Biochemist: The target is the flagellar protein FliT from a Gammaproteobacteria bacterium: MSYSEPLWSKVIMMTDKMLDHARQEHWPDVTVIESQRQVLIKQCFDSSTALSALATVRDNIMQVMRVDKEISQLCEKKRASIAIDLNGQRHSRKACQSYQQCG

The starting nanobody, numbered sequentially along its chain, is: QVQLVETGGGLVQAGGSLRLSCAASGNISSIILMGWFRQAPGKQRELVAAIFSIGIAGYADSVKGRFTISRDNTKGSVYLQMNSLKPEDTAVYYCAAILDWRSLTDYDYWGRGTQVTVSS

Here is the predicted structure of the unmutated complex.
Amino acid sequence: MSYSEPLWSKVIMMTDKMLDHARQEHWPDVTVIESQRQVLIKQCFDSSTALSALATVRDNIMQVMRVDKEISQLCEKKRASIAIDLNGQRHSRKACQSYQQCG
Amino acid sequence: QVQLVETGGGLVQAGGSLRLSCAASGNISSIILMGWFRQAPGKQRELVAAIFSIGIAGYADSVKGRFTISRDNTKGSVYLQMNSLKPEDTAVYYCAAILDWRSLTDYDYWGRGTQVTVSS
């Protein structure tokens, strides 16, 4: 599958930058880029977007979400590490459910 | 294990609005896609709107322009704002979730539904 739109190239680039920052534990930068990515996404998808259009861009969506999942796992690993250091074995499942809550 | 609970259904006159809510609990960090289905008496259940965790959403032709699906990632909640309601929107509305996306119609978890009735 080829990327047919500048949108997906830019969304992928932003997503890759988010992963780079997450690996360096630069969590505020991840949050800023995610917010910018959301603005771009909302400009392209609105209440008139058909379900069939989602099927057309499915592979692009899945690529982004796989990277987002990796970022979330890095965030959870960091929060678990902090909890162990401060508190022994204590761990709250609510501690990091999204990368917006890391840092 | 994910549990889904719908609220916000009720009786409304044609042209009116309702906002449905879906509260998810359990292993909600793994949810990839959430959607709203509806089933009218004597009809098959149909997907009316779906939203990915990154905020990309789509709508059935019968509702686009009138319904808006949204998601609160911090609460794991999904909403369906229904405007310009018509009698043909009368149905039980179900919230559903996918943890491992395989298709837009193969959902892993379902709520019990909430009745929406639009009178003329």

Structural biologist: Every structure here is computed, and each verdict on binding is a prediction from a modeled interface, not a measurement.

Biochemist: What happens with Phe52Leu in CDR2 and Trp101Phe in CDR3?

Structural biologist: The design ranks far worse, so the starting sequence stays. Trp101 lies against target Arg58 and Met62, whereas the smaller phenylalanine only grazes Arg58. Leu52 keeps target Ile61 but trades Met65 for Phe45, and the pose shifts. Shrinking both side chains may leave this largely hydrophobic surface underfilled.

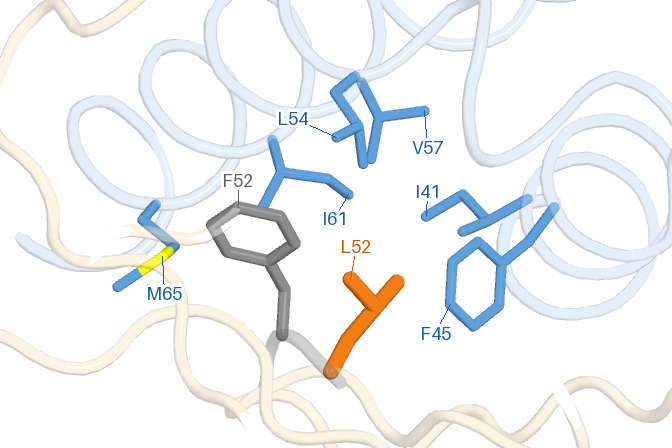
Phe52Leu near target Phe45, Ile61 and Met65, with the old side chain gray, the new one orange and target residues blue. Throughout, dashed lines are the polar contacts of just the one model drawn; some don't hold up in repeat predictions, and the text doesn't count them.

Biochemist: And Trp101Met with Arg102Pro, both in CDR3?

Structural biologist: That ranks better and becomes the parent sequence. Flexible Met101 preserves the packing on target Arg58 and Met62. Where Arg102 only brushed target Arg58, Pro102 makes a backbone hydrogen bond to it. Removing a positive charge beside that arginine may also help.

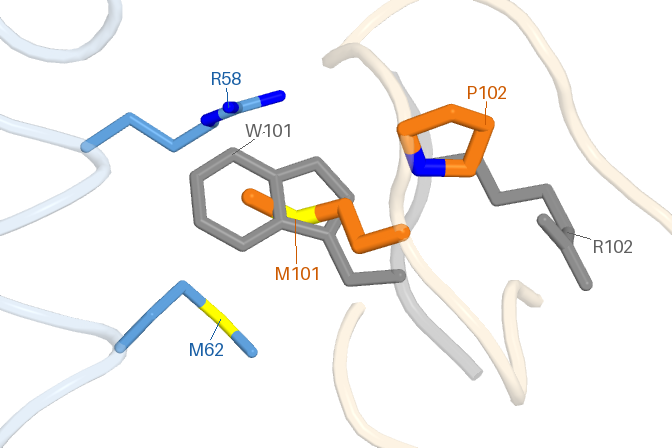
Trp101Met and Arg102Pro with target Arg58 and Met62.

Biochemist: What about Ser53Thr, Ile54Leu, Gly58Arg and Tyr59Arg, all in CDR2?

Structural biologist: Far worse, and no reliable pose emerges. In the parent sequence, Ile54 rests on target Met65, and Tyr59 pairs its backbone with target Thr49 and Leu51. Neighboring long, charged side chains could disrupt that pairing, though no single substitution can be blamed.

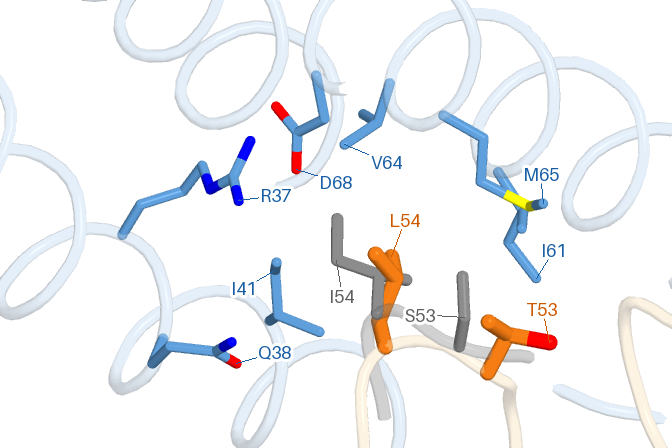
Ile54Leu and Ser53Thr near target Ile41, Val64 and Met65.

Biochemist: How do Ile32Leu in CDR1, Gly58Gln, Tyr59His and CDR3's Leu104Ile fare?

Structural biologist: They also rank far worse, without a dependable pose. The parent sequence has Ile32 on target Met62 and Met65, and Leu104 on target Leu54 and Ala55. Its Gly58 sits beside the target's stretch from Thr49 to Leu51, where glutamine may not fit.

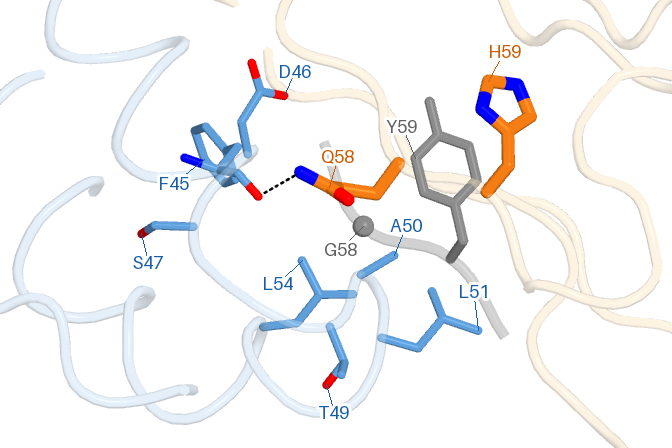
Gly58Gln and Tyr59His beside target Thr49, Ala50 and Leu51.

Biochemist: Suppose Phe52Leu is paired with Ala57Thr in CDR2?

Structural biologist: The pair ranks far worse. Phe52 spans target Leu54, Ile61, Met62 and Met65, while leucine reaches only Phe45 and Ile61. The nanobody docks differently, with Thr57 making a backbone hydrogen bond to target Lys42. Perhaps Met101 cannot compensate for the missing ring.

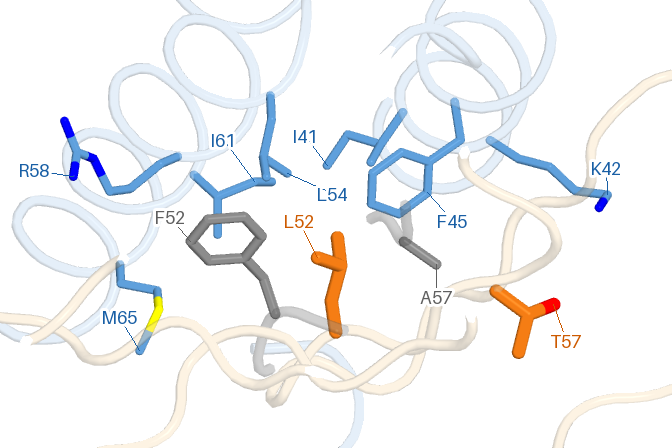
Phe52Leu and Ala57Thr with target Lys42, Phe45 and Ile61.

Biochemist: Then Phe52Leu, Tyr59His, and Ile98Ala and Met101Trp in CDR3?

Structural biologist: This combination ranks better, giving a new parent sequence. Trp101 covers target Leu54, Arg58, Ile61 and Met62 and takes over the backbone hydrogen bond to Arg58, while Leu52 holds target Ile61 and Met65. Leucine may therefore work when tryptophan fills the space nearby. His59 keeps the backbone pairing and hydrogen-bonds to the backbone of target Ser47. Position 98 makes no lasting contact either way.

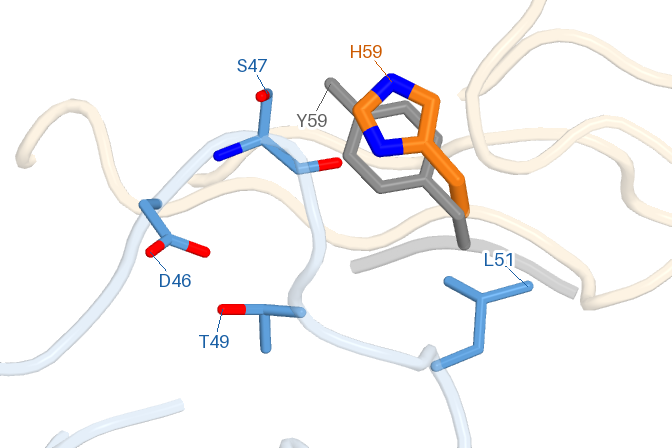
Tyr59His with target Ser47, Thr49 and Leu51.

Biochemist: What comes of Ser53Asn, Ala57Ser, Gly58Arg and His59Leu?

Structural biologist: A far worse ranking. Leu59 loses histidine's hydrogen bonds, including the backbone pairing, and the pose moves. Asn53 reaches target Met65 and the binder's Arg58 reaches target Leu51, but Leu52 and Ile54 leave Met65. The new contacts seem a poor exchange for that anchoring.

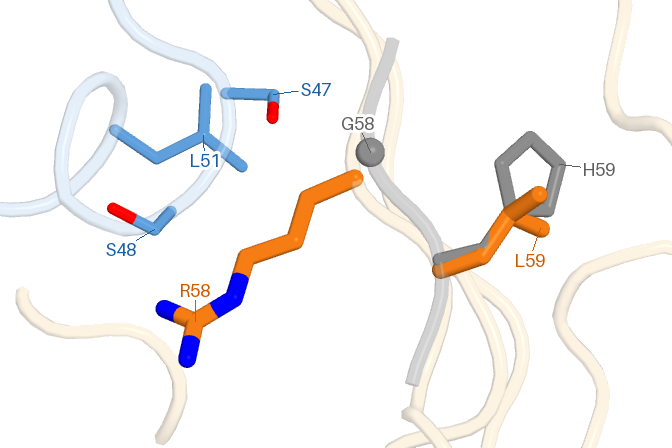
Gly58Arg and His59Leu near target Ser47 and Leu51, with the old binder laid onto the new pose.

Biochemist: And restoring the starting residues through Leu52Phe, His59Tyr and Pro102Arg?

Structural biologist: That ranks worse than the parent sequence. Tyr59 retains the backbone pairing but only packs against target Ser47, without histidine's hydrogen bond. Phe52 loses target Met65, Trp101 loses target Leu54, and Arg102 finds no stable partner. The bulkier phenylalanine may hinder the tryptophan.

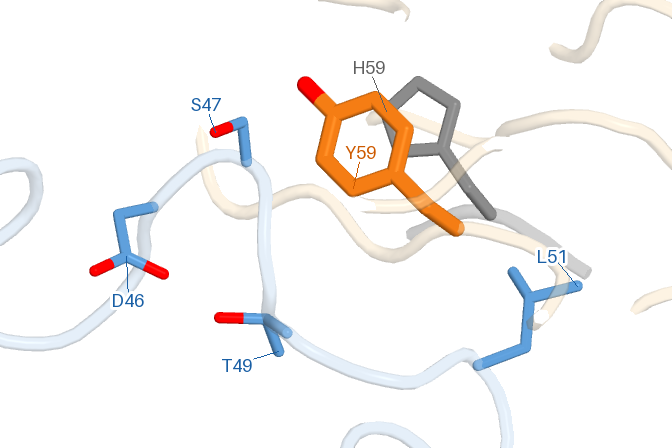
His59Tyr with target Ser47, Thr49 and Leu51.

Biochemist: The next step has Ile32Asn, Ile56Leu in CDR2, and Pro102Thr.

Structural biologist: It ranks far worse. Leu56 keeps target Ile41, Phe45 and Ile61 but swaps Leu54 for Trp8. Asn32 moves from target Met62 to Met65, and Thr102 gains a backbone hydrogen bond to target Arg58. The contacts do not explain so large a drop, though polar asparagine is an unlikely match for methionine.

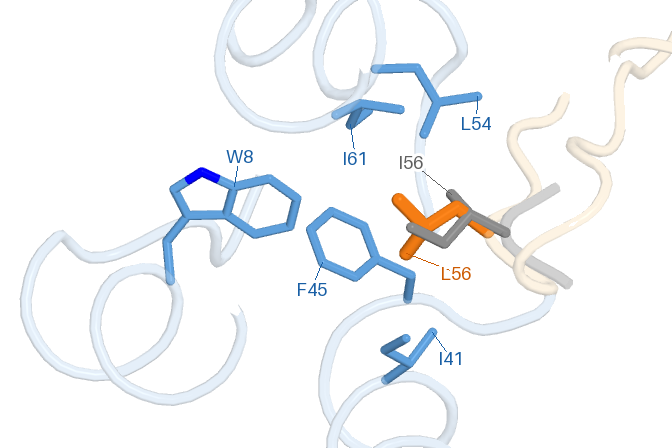
Ile56Leu among target Trp8, Ile41, Phe45, Leu54 and Ile61.

Biochemist: How about Ile32Thr, Ser53Arg and Gly58Phe?

Structural biologist: The result is far worse. Phe58 lies on target Leu51 and Leu54, which glycine only skimmed, Arg53 hydrogen-bonds to target Gln97, and Thr32 exchanges target Met62 for Met65. The binder's Asp100 even forms a salt bridge with target Lys69. But the pose shifts, so the added bulk may be displacing a better fit.

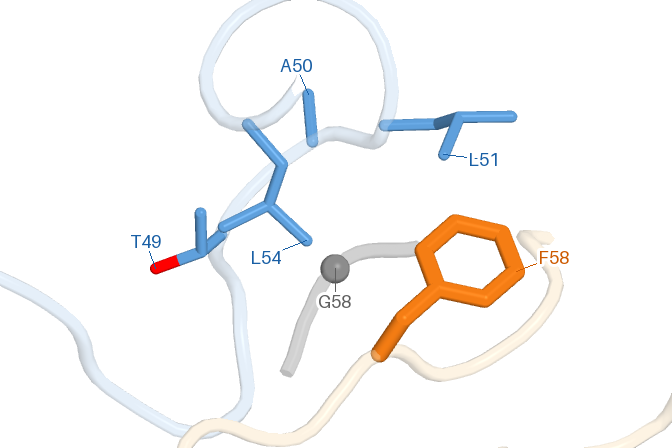
Gly58Phe beside target Thr49, Ala50, Leu51 and Leu54.

Biochemist: What do Leu52Arg and Ile56Ala do?

Structural biologist: They rank far worse, leaving no credible pose. Leu52 and Ile56 together cover target Ile41, Phe45, Leu54, Ile61 and Met65. Arginine brings charge to this greasy patch and alanine removes bulk, so either could undo it.

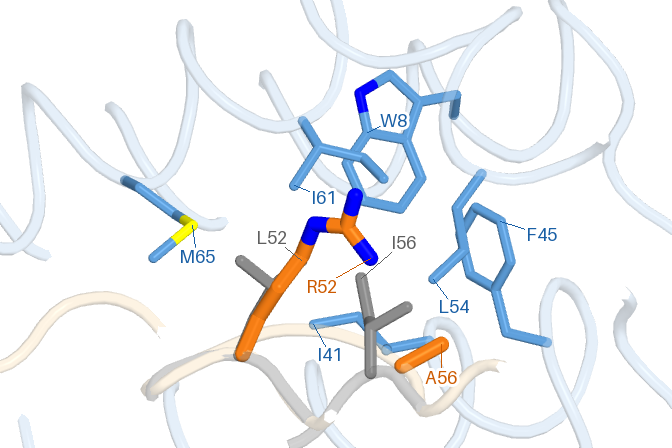
Ile56Ala and Leu52Arg near target Phe45, Ile61 and Met65, with the variant laid onto the earlier design's pose.

Biochemist: And Ile32Met and Leu52Ile, with Asp100Gly and Leu104Tyr in CDR3?

Structural biologist: This step ranks worse. Met32 and Ile52 keep their predecessors' hydrophobic partners. However, Tyr104 gives up leucine's contact with target Leu51, and Gly100 loses a faint touch on target Met62. The cost may lie in CDR3, where glycine could also loosen the loop.

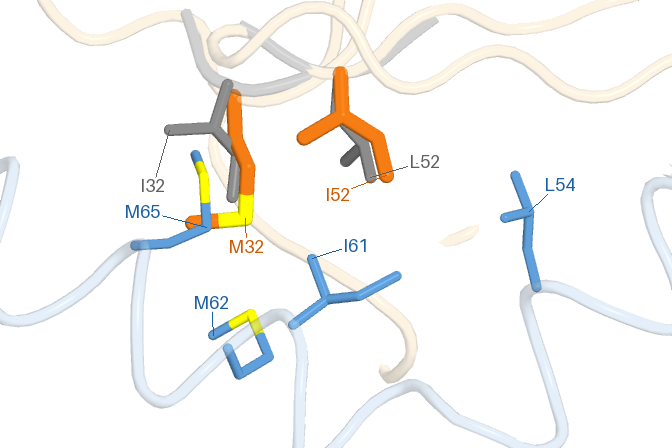
Leu52Ile and Ile32Met with target Ile61, Met62 and Met65.

Biochemist: What of Ala50Leu in CDR2, with Ser53Gly, Ile56Phe and Leu104Phe?

Structural biologist: They come out far worse. Leu50 adds packing on target Leu51 and Leu54, and Phe56 reaches target Trp8 and Val64 while losing Leu54. Meanwhile Phe104 hardly meets target Leu51, Ile32 leaves target Met62, and Trp101 leaves target Leu54. Larger hydrophobic side chains apparently disturb the existing fit.

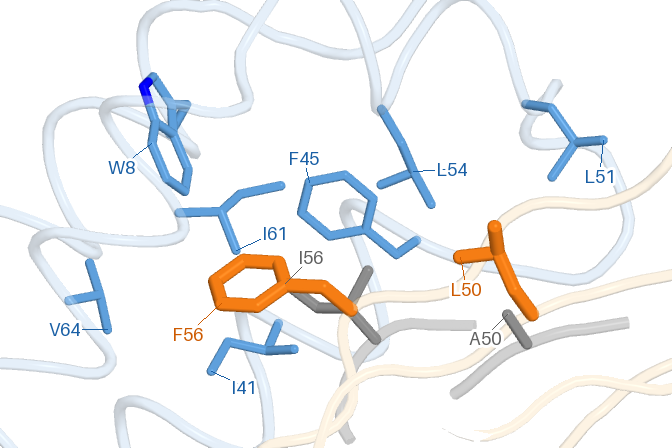
Ile56Phe and Ala50Leu with target Trp8, Phe45, Leu51, Leu54 and Val64.

Biochemist: Then Ser53Gln, Ile56Val, Asp100Met and Pro102Leu?

Structural biologist: The ranking is far worse, and the pose is unresolved. Ser53, Asp100 and Pro102 make only glancing contacts in the parent sequence, whereas Ile56 is well packed. Valine may be too short there, although the other substitutions could alter the loops.

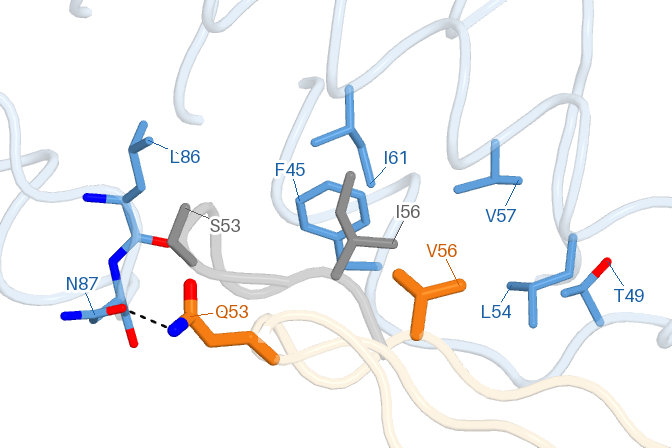
Ile56Val and Ser53Gln with target Phe45, Leu54 and Ile61.

Biochemist: Where do Ile54Leu, Ile56Tyr and Gly58Gln land?

Structural biologist: Far worse, again with no trustworthy pose. The binder's Ile54 normally sits on target Ile41 and Met65, and leucine changes its branching. Tyrosine brings a large ring and a hydroxyl into Ile56's nonpolar site, while glutamine may crowd the target loop.

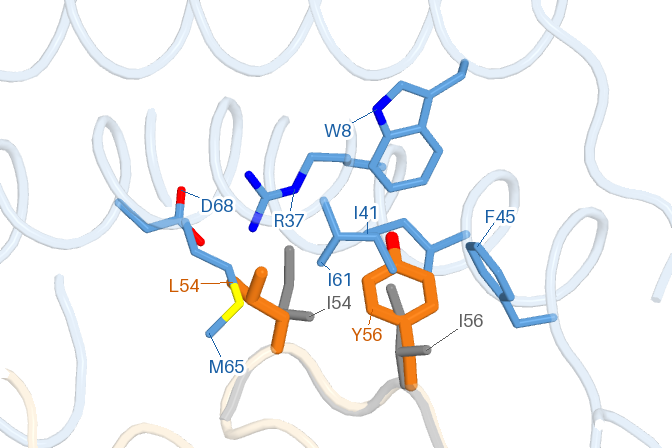
Ile56Tyr and Ile54Leu near target Ile41, Phe45 and Met65, with the variant laid onto the earlier design's pose.

Biochemist: And Leu52Asn, Ile54Val, Gly58Ser and Asp100Asn?

Structural biologist: These rank far worse too, and cannot be placed confidently. Asparagine puts a polar amide where Leu52 meets target Ile61 and Met65, and valine shortens another side chain resting on Met65. Both plausibly erode the hydrophobic center.

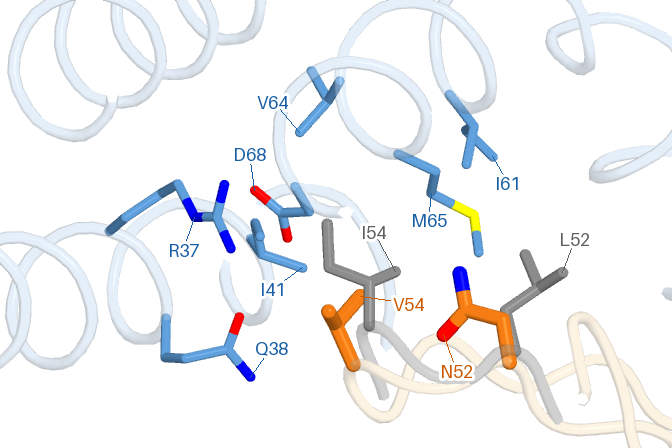
Ile54Val and Leu52Asn near target Ile41, Ile61 and Met65, with the variant laid onto the earlier design's pose.

Biochemist: What follows from Leu52Ile, His59Tyr and Trp101Leu?

Structural biologist: The design ranks far worse. Leu101 retains target Arg58 and Ile61 but loses Leu54, Met62 and the backbone hydrogen bond. Ile52 lets go of target Met65, and Tyr59 lacks histidine's bond to target Ser47. This fits the idea that a small residue at 52 needs tryptophan nearby.

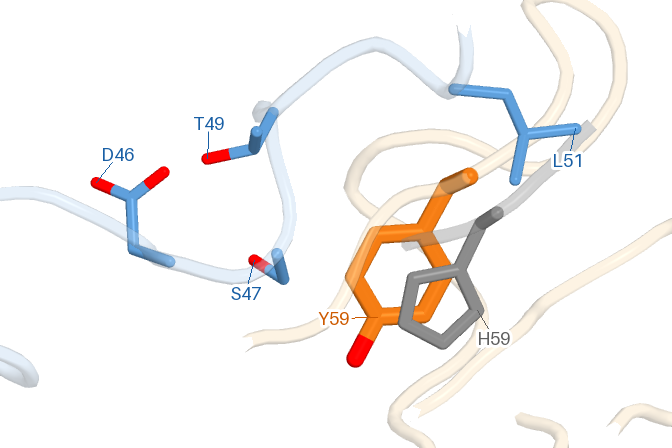
His59Tyr beside target Asp46, Ser47, Thr49 and Leu51.

Biochemist: How about Ala57Thr, with Pro102Asp and Thr105Asp in CDR3?

Structural biologist: That ranks better and is carried forward as the parent sequence. The contacts hardly explain why: Thr57 skims the target loop, now including Ser47, Asp102 only brushes target Arg58, and Asp105 has no steady partner. Negative charge near that arginine may help, but no salt bridge appears.

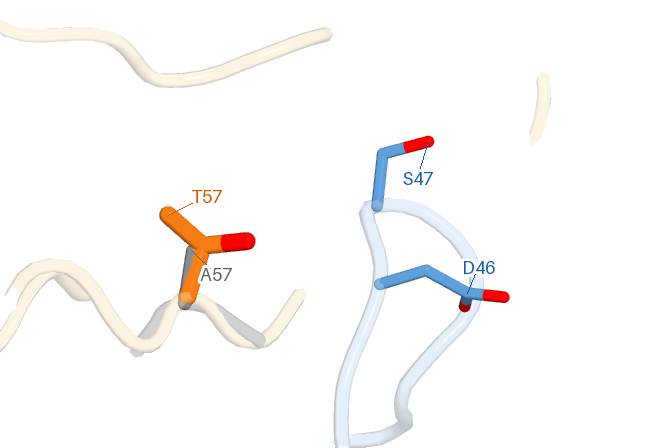
Ala57Thr beside target Asp46 and Ser47.

Biochemist: And Leu52Tyr with Ser53Gly?

Structural biologist: They rank worse. Tyr52 adds target Leu54 and Met62 to leucine's contacts, but Trp101 loses target Leu54, Ile61 and its backbone hydrogen bond to Arg58. Gly53, like serine, only grazes target Met65. The two rings seem to compete for one surface.

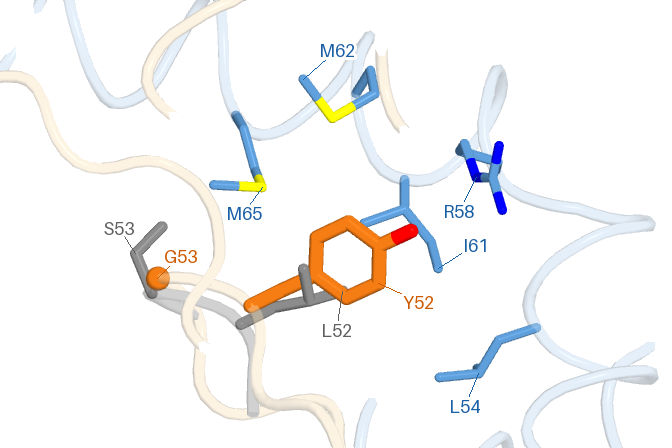
Leu52Tyr and Ser53Gly with target Leu54, Arg58, Ile61, Met62 and Met65.

Biochemist: Which design is best overall?

Structural biologist: The one carrying Phe52Leu, Ala57Thr, Tyr59His, Ile98Ala, Arg102Asp and Thr105Asp relative to the start. It ranks far better than the starting nanobody, with a confidently predicted interface: QVQLVETGGGLVQAGGSLRLSCAASGNISSIILMGWFRQAPGKQRELVAAILSIGITGHADSVKGRFTISRDNTKGSVYLQMNSLKPEDTAVYYCAAALDWDSLDDYDYWGRGTQVTVSS

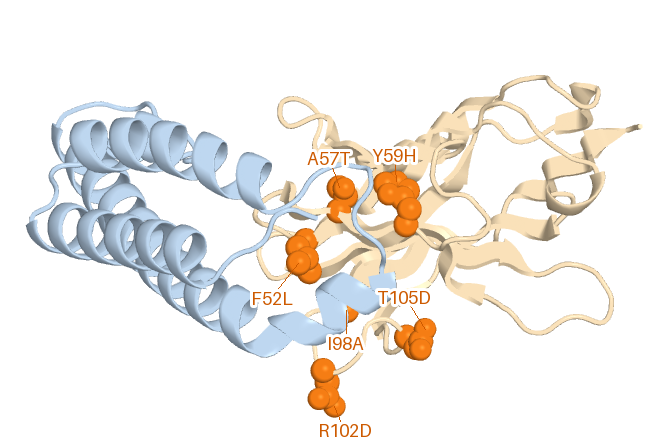
The final complex, with the target pale blue, the binder pale orange and side chains that differ from the start as orange spheres.

Biochemist: So what does this target want from a binder?

Structural biologist: The predictions favor closely fitted hydrophobic cover of its helical surface. The binder's Trp101 spans target Leu54, Arg58, Ile61, Met62 and Met65, with compact Leu52 sharing Ile61 and Met65. Ile56 fits against target Ile41, Phe45, Leu54 and Ile61. Around them, the binder's Ile32 meets Met62, its Ile54 meets Met65, and its Leu47 and Leu104 meet Leu51.

At the target loop, they favor backbone pairing with Thr49 and Leu51, supplied by the binder's His59, which also hydrogen-bonds to Ser47. Glycine is preferred at binder position 58, and acidic residues are accepted at 102 and 105.

They disfavor polar or charged residues at binder positions 32 and 52, replacing Ile54, Ile56 or Gly58, and a ring at 52 competing with Trp101. Because the substitutions always come in groups, each preference is an inference, and extra contacts alone do not ensure stronger predicted binding.